The target is a head-tail connector protein from Dethiosulfovibrionaceae, or possibly one domain of it.

Target sequence: MTVTEPITLDEAKAHLRVEFADDDAYISALITAAREYAEAFQNRLIAARTWGEGETAPEGETVEPAGAMERQAMLLLIGHWYANREAVAVGASGSEVPLAATELLYFNRRWPV

Starting binder, a 70-residue minibinder: SEDKEKIFELIIEYLEKNDTEKAEKLLAVYVQLSKNNDFDPKYLEEIKELSEKYPEFEKYYEELYKYYFQ

Here is the predicted structure of the unmutated complex.
Amino acid sequence: MTVTEPITLDEAKAHLRVEFADDDAYISALITAAREYAEAFQNRLIAARTWGEGETAPEGETVEPAGAMERQAMLLLIGHWYANREAVAVGASGSEVPLAATELLYFNRRWPV
Amino acid sequence: SEDKEKIFELIIEYLEKNDTEKAEKLLAVYVQLSKNNDFDPKYLEEIKELSEKYPEFEKYYEELYKYYFQ
């Protein structure tokens, strides 16, 4: 199974105003983290999946591609995590994500029964 | 998930390169992902094992443990 991230590396770098390649692997990890965060928060898949030969999507799971709100939330998360805030502050402060990001993610959140 | 496993592998890679700043920042992200996901003891076990080798990271284990069991 291959996931196509909704936020490309170039888009993330433009948002972060990063022009060098030194952090490409790190920023790519933040893109993946932002997508997983958004999917877990909304209880739904938002990134395209490509299944290999003989593979099938898990039954009952469908991808509803990320819309403008999810994309903006993911960019806010990436920016938050890339900013040079002390890791201690994030870890010690209760791991706050930006309120604006969670506000955007609530619009399409699926509630567990 | 496979995505969280890849992120954790990158944390280890940064530590092996002695890039503790990126490793710690990414570990903080890993903790935030774990809090946002349903509880899975694997997350605590991975960070616990990491903190045994790198004692400076025990605070992240303690934070996630407190979040789950406080």

The site includes a helical stretch of the target from A25 to F41, further helical residues from W81 to V88, and a loop running through S95. All structures and binding outcomes here are computer predictions, not laboratory measurements. Each mutant is compared with the parent sequence, the best design up to that point.

Q: Would you expect E21A, K22E and E24D to loosen the binder's predicted hold?

A: Yes, greatly, and no reliable pose emerges. In the parent, binder K22 forms a salt bridge with target D23 and rests against target Y26, while binder E24 touches target A87. Glutamate at 22 would put like charges together, a plausible cause, though the edits are not separated.

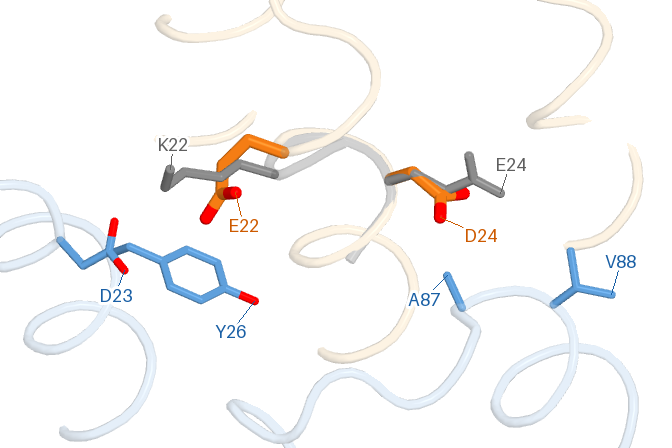
K22E and E24D, overlaid on the parent's pose near target D23, Y26 and A87, with old side chains gray, new ones orange and target residues blue. Only one of the repeated predictions is pictured each time, with dashes for its possible hydrogen bonds; the text follows the consensus of the predictions, so the two can differ.

Q: Would S1A, E21M and Y60I change predicted binding?

A: Yes, it is much weaker, with no dependable pose. Alanine lacks the hydroxyl of binder S1, which hydrogen-bonds to target E36. Binder Y60 only grazes the target and E21 has no lasting contact, so the old contacts explain little of so large a loss.

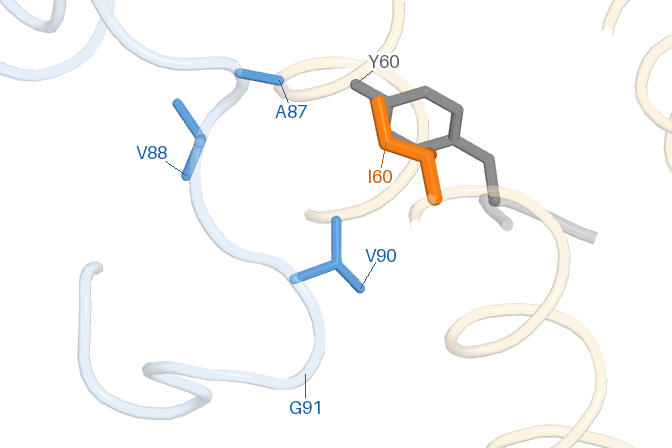
Y60I beside target A87 and V88.

Q: I need predicted binding at least as good as the parent's. Does I7M with E21L and Y60M clear that bar?

A: No, it falls far short. Binder M7 lies against target A33 as isoleucine did, and binder K4 even gains a salt bridge to target E36. The contacts do not account for the drop.

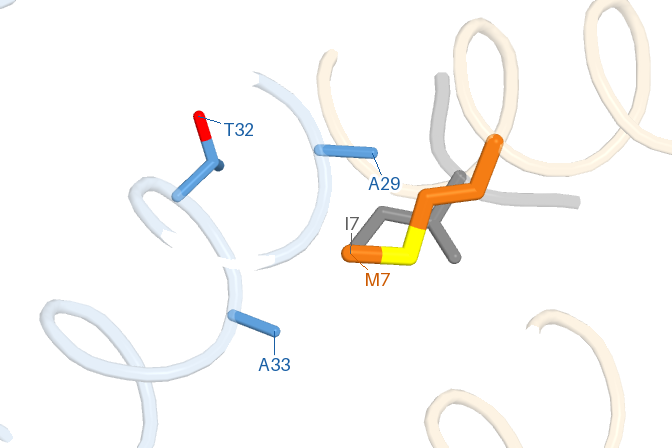
I7M beside target A29, T32 and A33.

Q: Should K22R alone loosen the modelled hold?

A: Yes, sharply, leaving no trustworthy pose. Arginine keeps the positive charge that pairs with target D23, but its tip is broad and flat. Shape may therefore matter as well as charge in this spot beside target Y26.

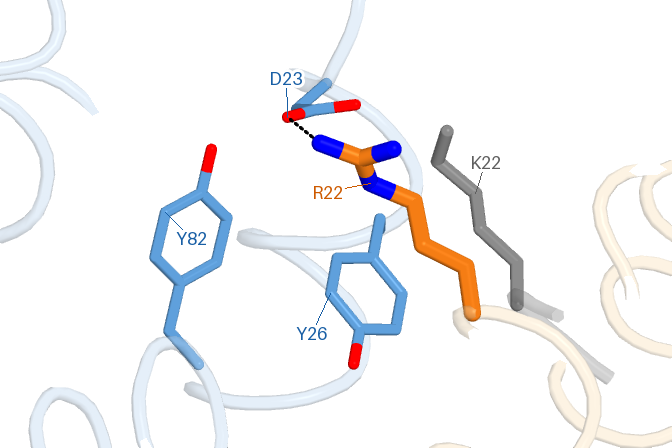
K22R near target D23, Y26 and Y82.

Q: Would the S1H, K25T, K59Y mutant be predicted to bind any differently?

A: Yes, far more weakly. Binder position 1 loses its hydrogen bond to target E36. Binder T25 bonds to the backbone of target R85, where lysine reached that of Y82, and binder Y59 bonds to the backbone of target A92. The pose shifts, costing binder Y14 and N36 their hydrogen bonds and bringing binder K22 near the like charge of target R85. These losses may outweigh the new bonds.

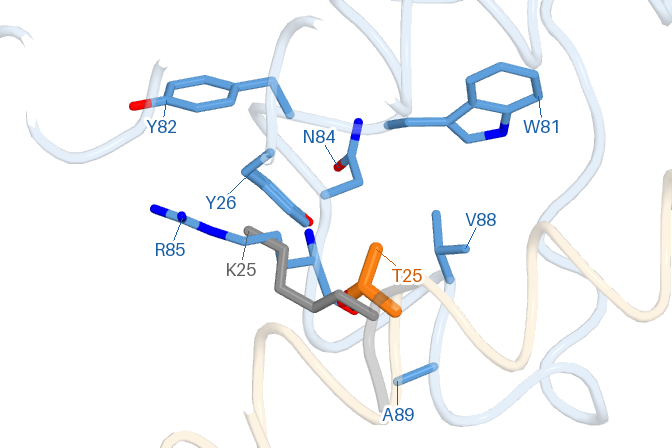
K25T among target Y26, Y82 and R85.

Q: Does D3S with K4R and K25I at least match the parent in predicted binding?

A: Yes, and surpasses it. Binder D3 paired with target R35 but sat close to the negative target E36. The small, neutral S3 nestles against target T32 and E36, hydrogen-bonding to E36 and the backbone of target A33. In a shifted pose, binder E2 takes over the R35 salt bridge, though it too lies near E36. Binder R4 makes no lasting contact, and I25 brushes target Y26, W81 and V88. A closer fit at the start of the binder's first helix may help, but no edit can be credited alone. All three are carried into the new parent sequence.

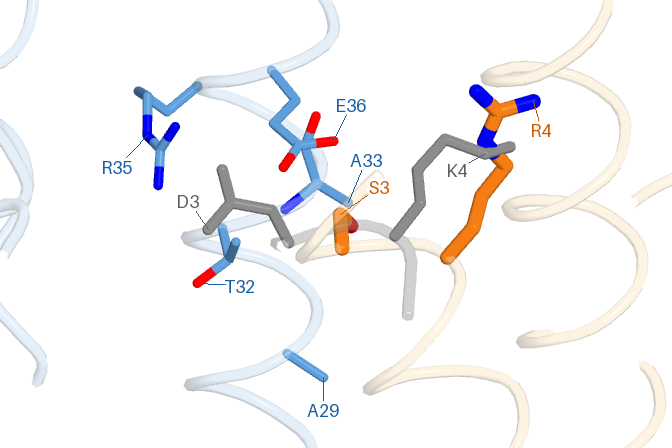
D3S and K4R near target T32, A33, R35 and E36.

Q: Would you expect E2D, A28S and E63L to weaken the computed hold?

A: Yes, it loosens. The shorter binder D2 loses the salt bridge to target R35, and the more polar S28 gives up alanine's contact with target V88. Binder L63 touches target S95 in place of A92. Either loss could contribute.

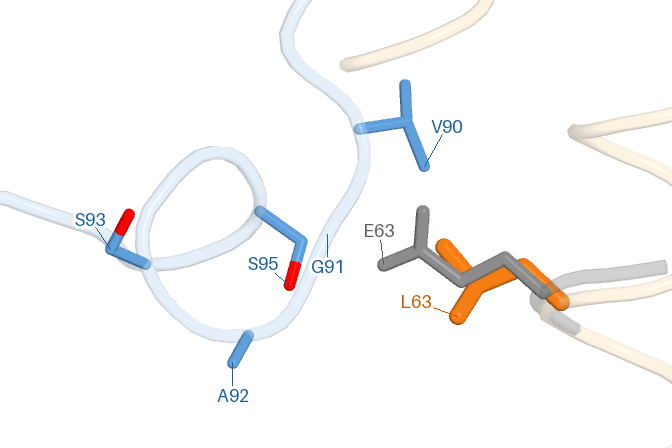
E63L beside target A92 and S95.

Q: Do E24Q, L26N and E63D make a difference to predicted binding?

A: Yes, it becomes much weaker, and the binder cannot be placed with confidence. Binder L26 had leaned on target Y26, and polar asparagine is probably a poorer partner for that ring. Shortening binder E63, which touched target A92, may also matter.

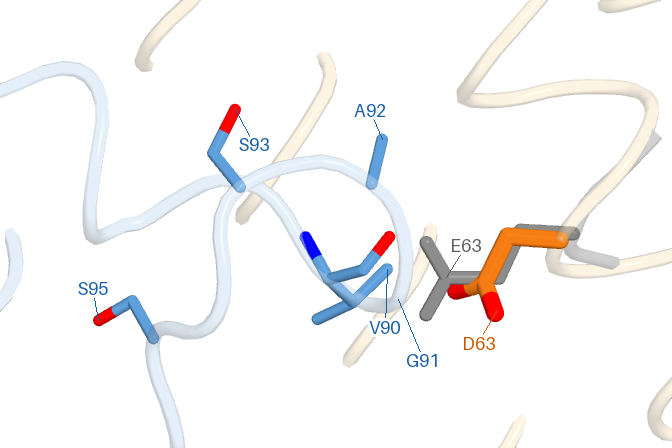
E63D near target G91, A92 and S95.

Q: Is L33I alone predicted to be at least as good as the parent?

A: No, it is far worse. Binder L33 touches both A33 and Y37 of the target, whereas isoleucine here reaches only A33. Branching closer to the backbone may suit this space less well, despite the identical size.

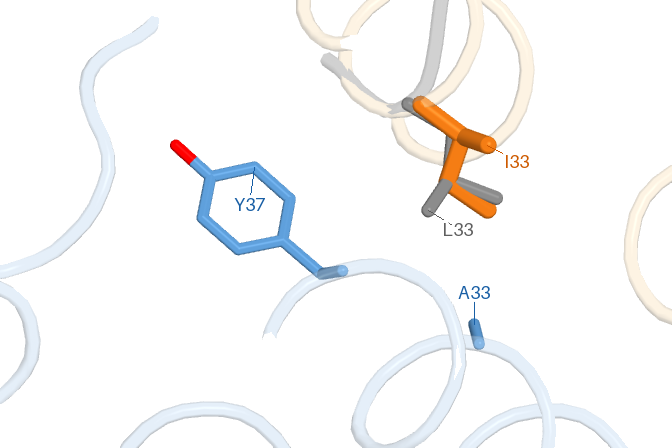
L33I beside target A33 and Y37.

Q: Would E2R, I7Y and E21T loosen the predicted hold?

A: Yes, severely, with no credible pose. Arginine at binder position 2 would face target R35 with a like charge, and tyrosine adds bulk where binder I7 skimmed target A29 and A33. Either might be responsible.

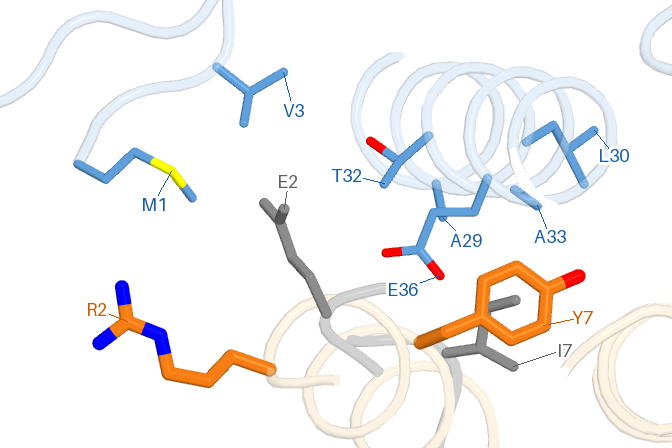
E2R and I7Y, overlaid on the parent's pose near target A29, T32, A33 and E36.

Q: Would Q32F alone alter modelled binding?

A: Yes, it is far weaker. Binder Q32 hydrogen-bonds to target W81 and touches V97. Phenylalanine contacts both, plus target Y37, but cannot make that bond. Binder S3 and N36 also lose their bonds to the target's backbone, suggesting that the ring disturbs the fit around it.

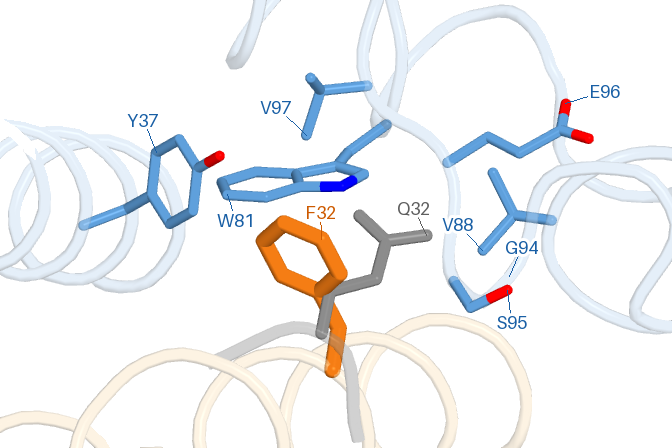
Q32F among target Y37, W81 and V97.

Q: Does the E2R, L10Y, L33E mutant meet the parent's standard of predicted binding?

A: No, it misses by a long way and has no reliable pose. The binder's partner for target R35 is again reversed in charge, and glutamate replaces the leucine lying against target A33 and Y37. Burying a charge there is probably costly, though the larger binder Y10 could contribute too.

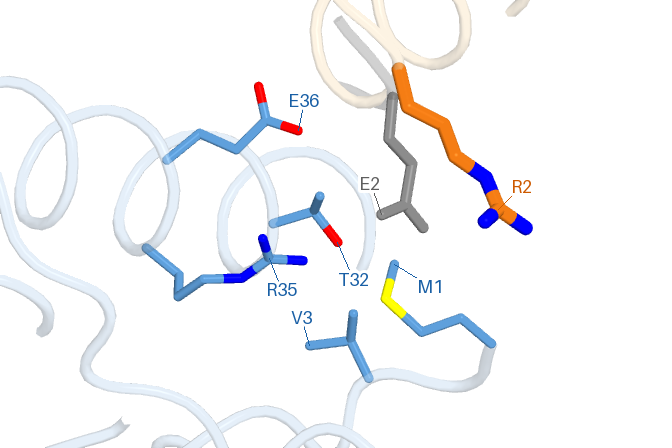
E2R, overlaid on the parent's pose near target R35 and E36.

Q: Would you expect Q32A to loosen the predicted hold?

A: No, it tightens it. The hydrogen bond to target W81 goes, but binder A32 and V31 now both lie against target S95, and binder E63 hydrogen-bonds to that serine. A small side chain seems to let the target's loop settle against the binder. This also suggests that phenylalanine's problem was bulk more than the missing bond. Q32A joins the parent sequence.

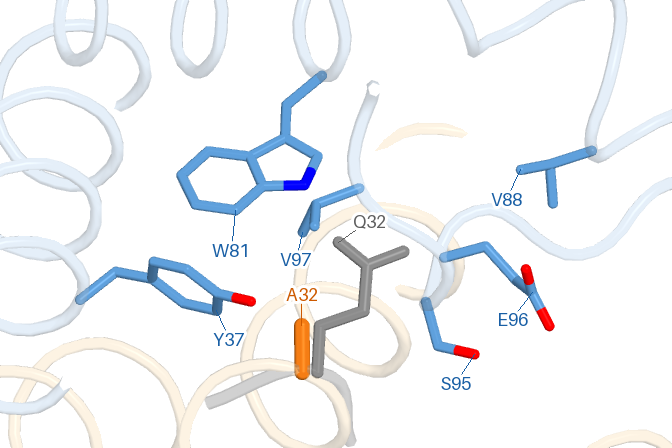
Q32A near target W81, S95 and V97.

Q: Would N36L leave predicted binding any different?

A: Yes, weaker. Binder N36 touches target Y37 and F41 and hydrogen-bonds to the Y37 backbone. Leucine keeps both neighbours and adds target A40, but cannot form the bond, which appears to be worth more than the extra nonpolar contact.

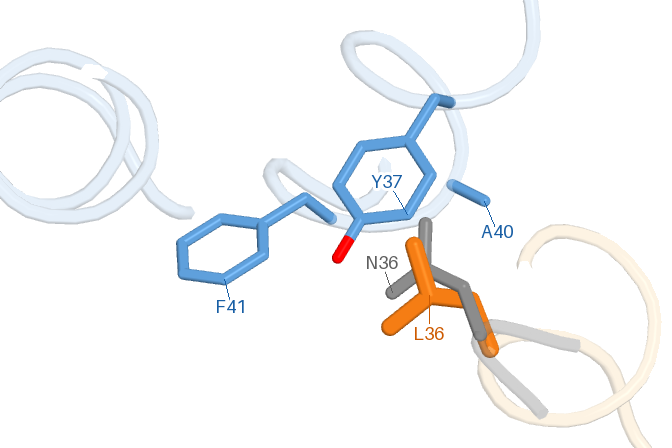
N36L against target Y37, A40 and F41.

Q: Does A28I with V29A and L33I keep up with the parent in predicted binding?

A: No, it falls short. Binder I28 touches target S95 in place of G94, and binder A29 still meets target W81. This time binder I33 retains target Y37, so isoleucine does not always lose that contact. Farther away, binder E2 loses its salt bridge to target R35, which may contribute to the decline.

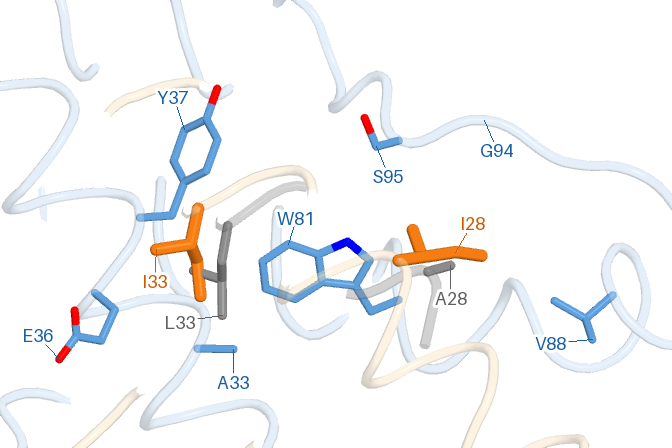
L33I and A28I near target A33, Y37, G94 and S95.

Q: Should K22R, V29A and N36L together loosen the modelled hold?

A: Yes, greatly. Binder R22 keeps the contacts with target D23 and Y26, so arginine can make them, and binder A29 stays against target W81. Binder L36 again lacks the backbone hydrogen bond, and the salt bridge from binder E2 to target R35 disappears. The result agrees with the separate setbacks from K22R and N36L.

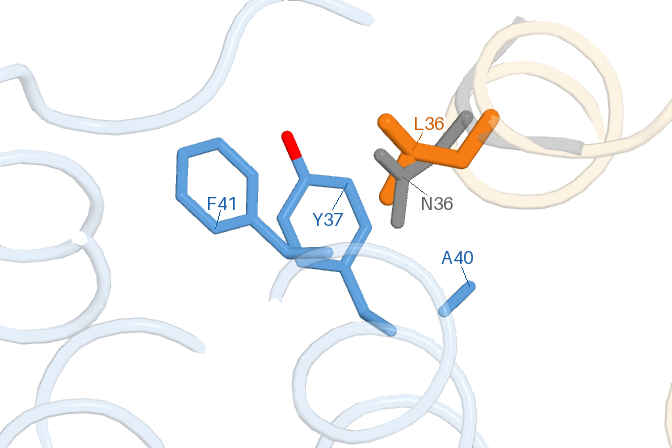
N36L beside target Y37, A40 and F41.

Q: Would A32Y, L33Y and E63H change how strongly the binder is predicted to bind?

A: Yes, it binds far more weakly in the model. Binder Y32 moves from target S95 to G91, while binder Y33 leaves target A33, E36 and Y37 for W81, V97 and the S95 backbone. Binder H63 loses the bond to S95. The pose shifts, and binder S1 and E2 lose their links to target E36 and R35. The adjacent rings are probably too large for the parent's arrangement.

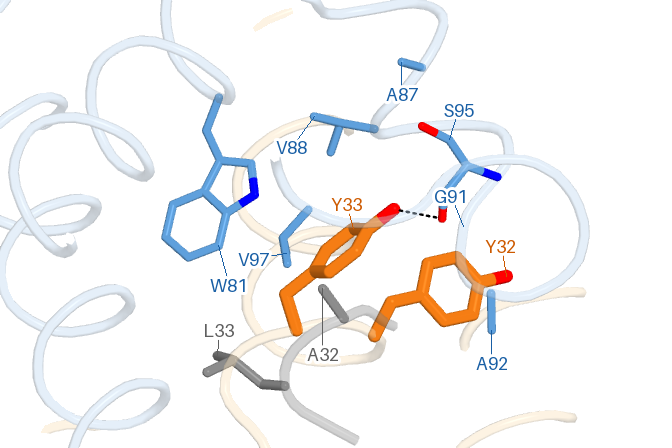
L33Y and A32Y near target W81, G91, S95 and V97.

Q: Does E2R with V29I and A32L reach the bar the parent sets for predicted binding?

A: No, it falls well below. Binder R2 trades the salt bridge with target R35 for a bond to the backbone of target M1. Binder I29 stays on target W81 and L32 adds target Y37, but binder S3 loses its contact with target T32 and its backbone-mediated bonds. Charge reversal and added bulk are both plausible causes.

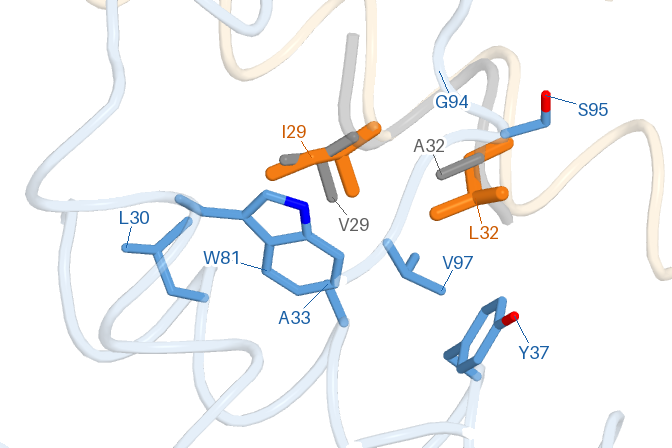
A32L and V29I near target Y37, W81 and S95.

The best design overall carries D3S, K4R, K25I and Q32A. It is predicted to bind better than the starting binder, with a confidently modelled interface.

Final sequence: SESREKIFELIIEYLEKNDTEKAEILLAVYVALSKNNDFDPKYLEEIKELSEKYPEFEKYYEELYKYYFQ

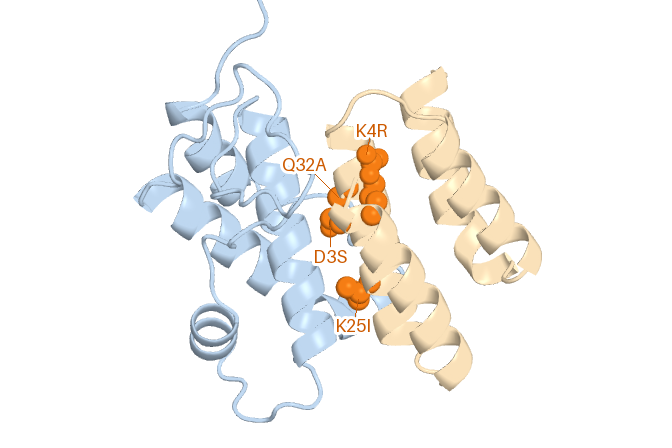
The whole final complex, with the target pale blue, the binder pale orange and side chains that differ from the start as orange spheres.

For this target, the predictions favor a nonpolar face on the binder's second helix: L26 against target Y26, V29 against target W81, L33 against target A33 and Y37, and I25 against target N84, R85 and V88. Binder position 32 does best as a small alanine beside target S95, with binder E63 hydrogen-bonding to the same serine.

Around that face they favor specific polar partners: binder K22 for target D23, and binder N36 for the backbone of target Y37. Binder E2 paired with target R35 and a small S3 beside target E36 are also favored, although that evidence comes only from combined edits.

The predictions argue against bulk at binder position 32, leucine at 36, and the seemingly mild swaps K22R and L33I. Less directly, they discourage reversing the charge at binder position 2 or 22 and placing a charge or ring at 33. Extra contacts often accompany weaker predicted binding here, so preserving the surrounding fit appears to matter more than adding contact surface.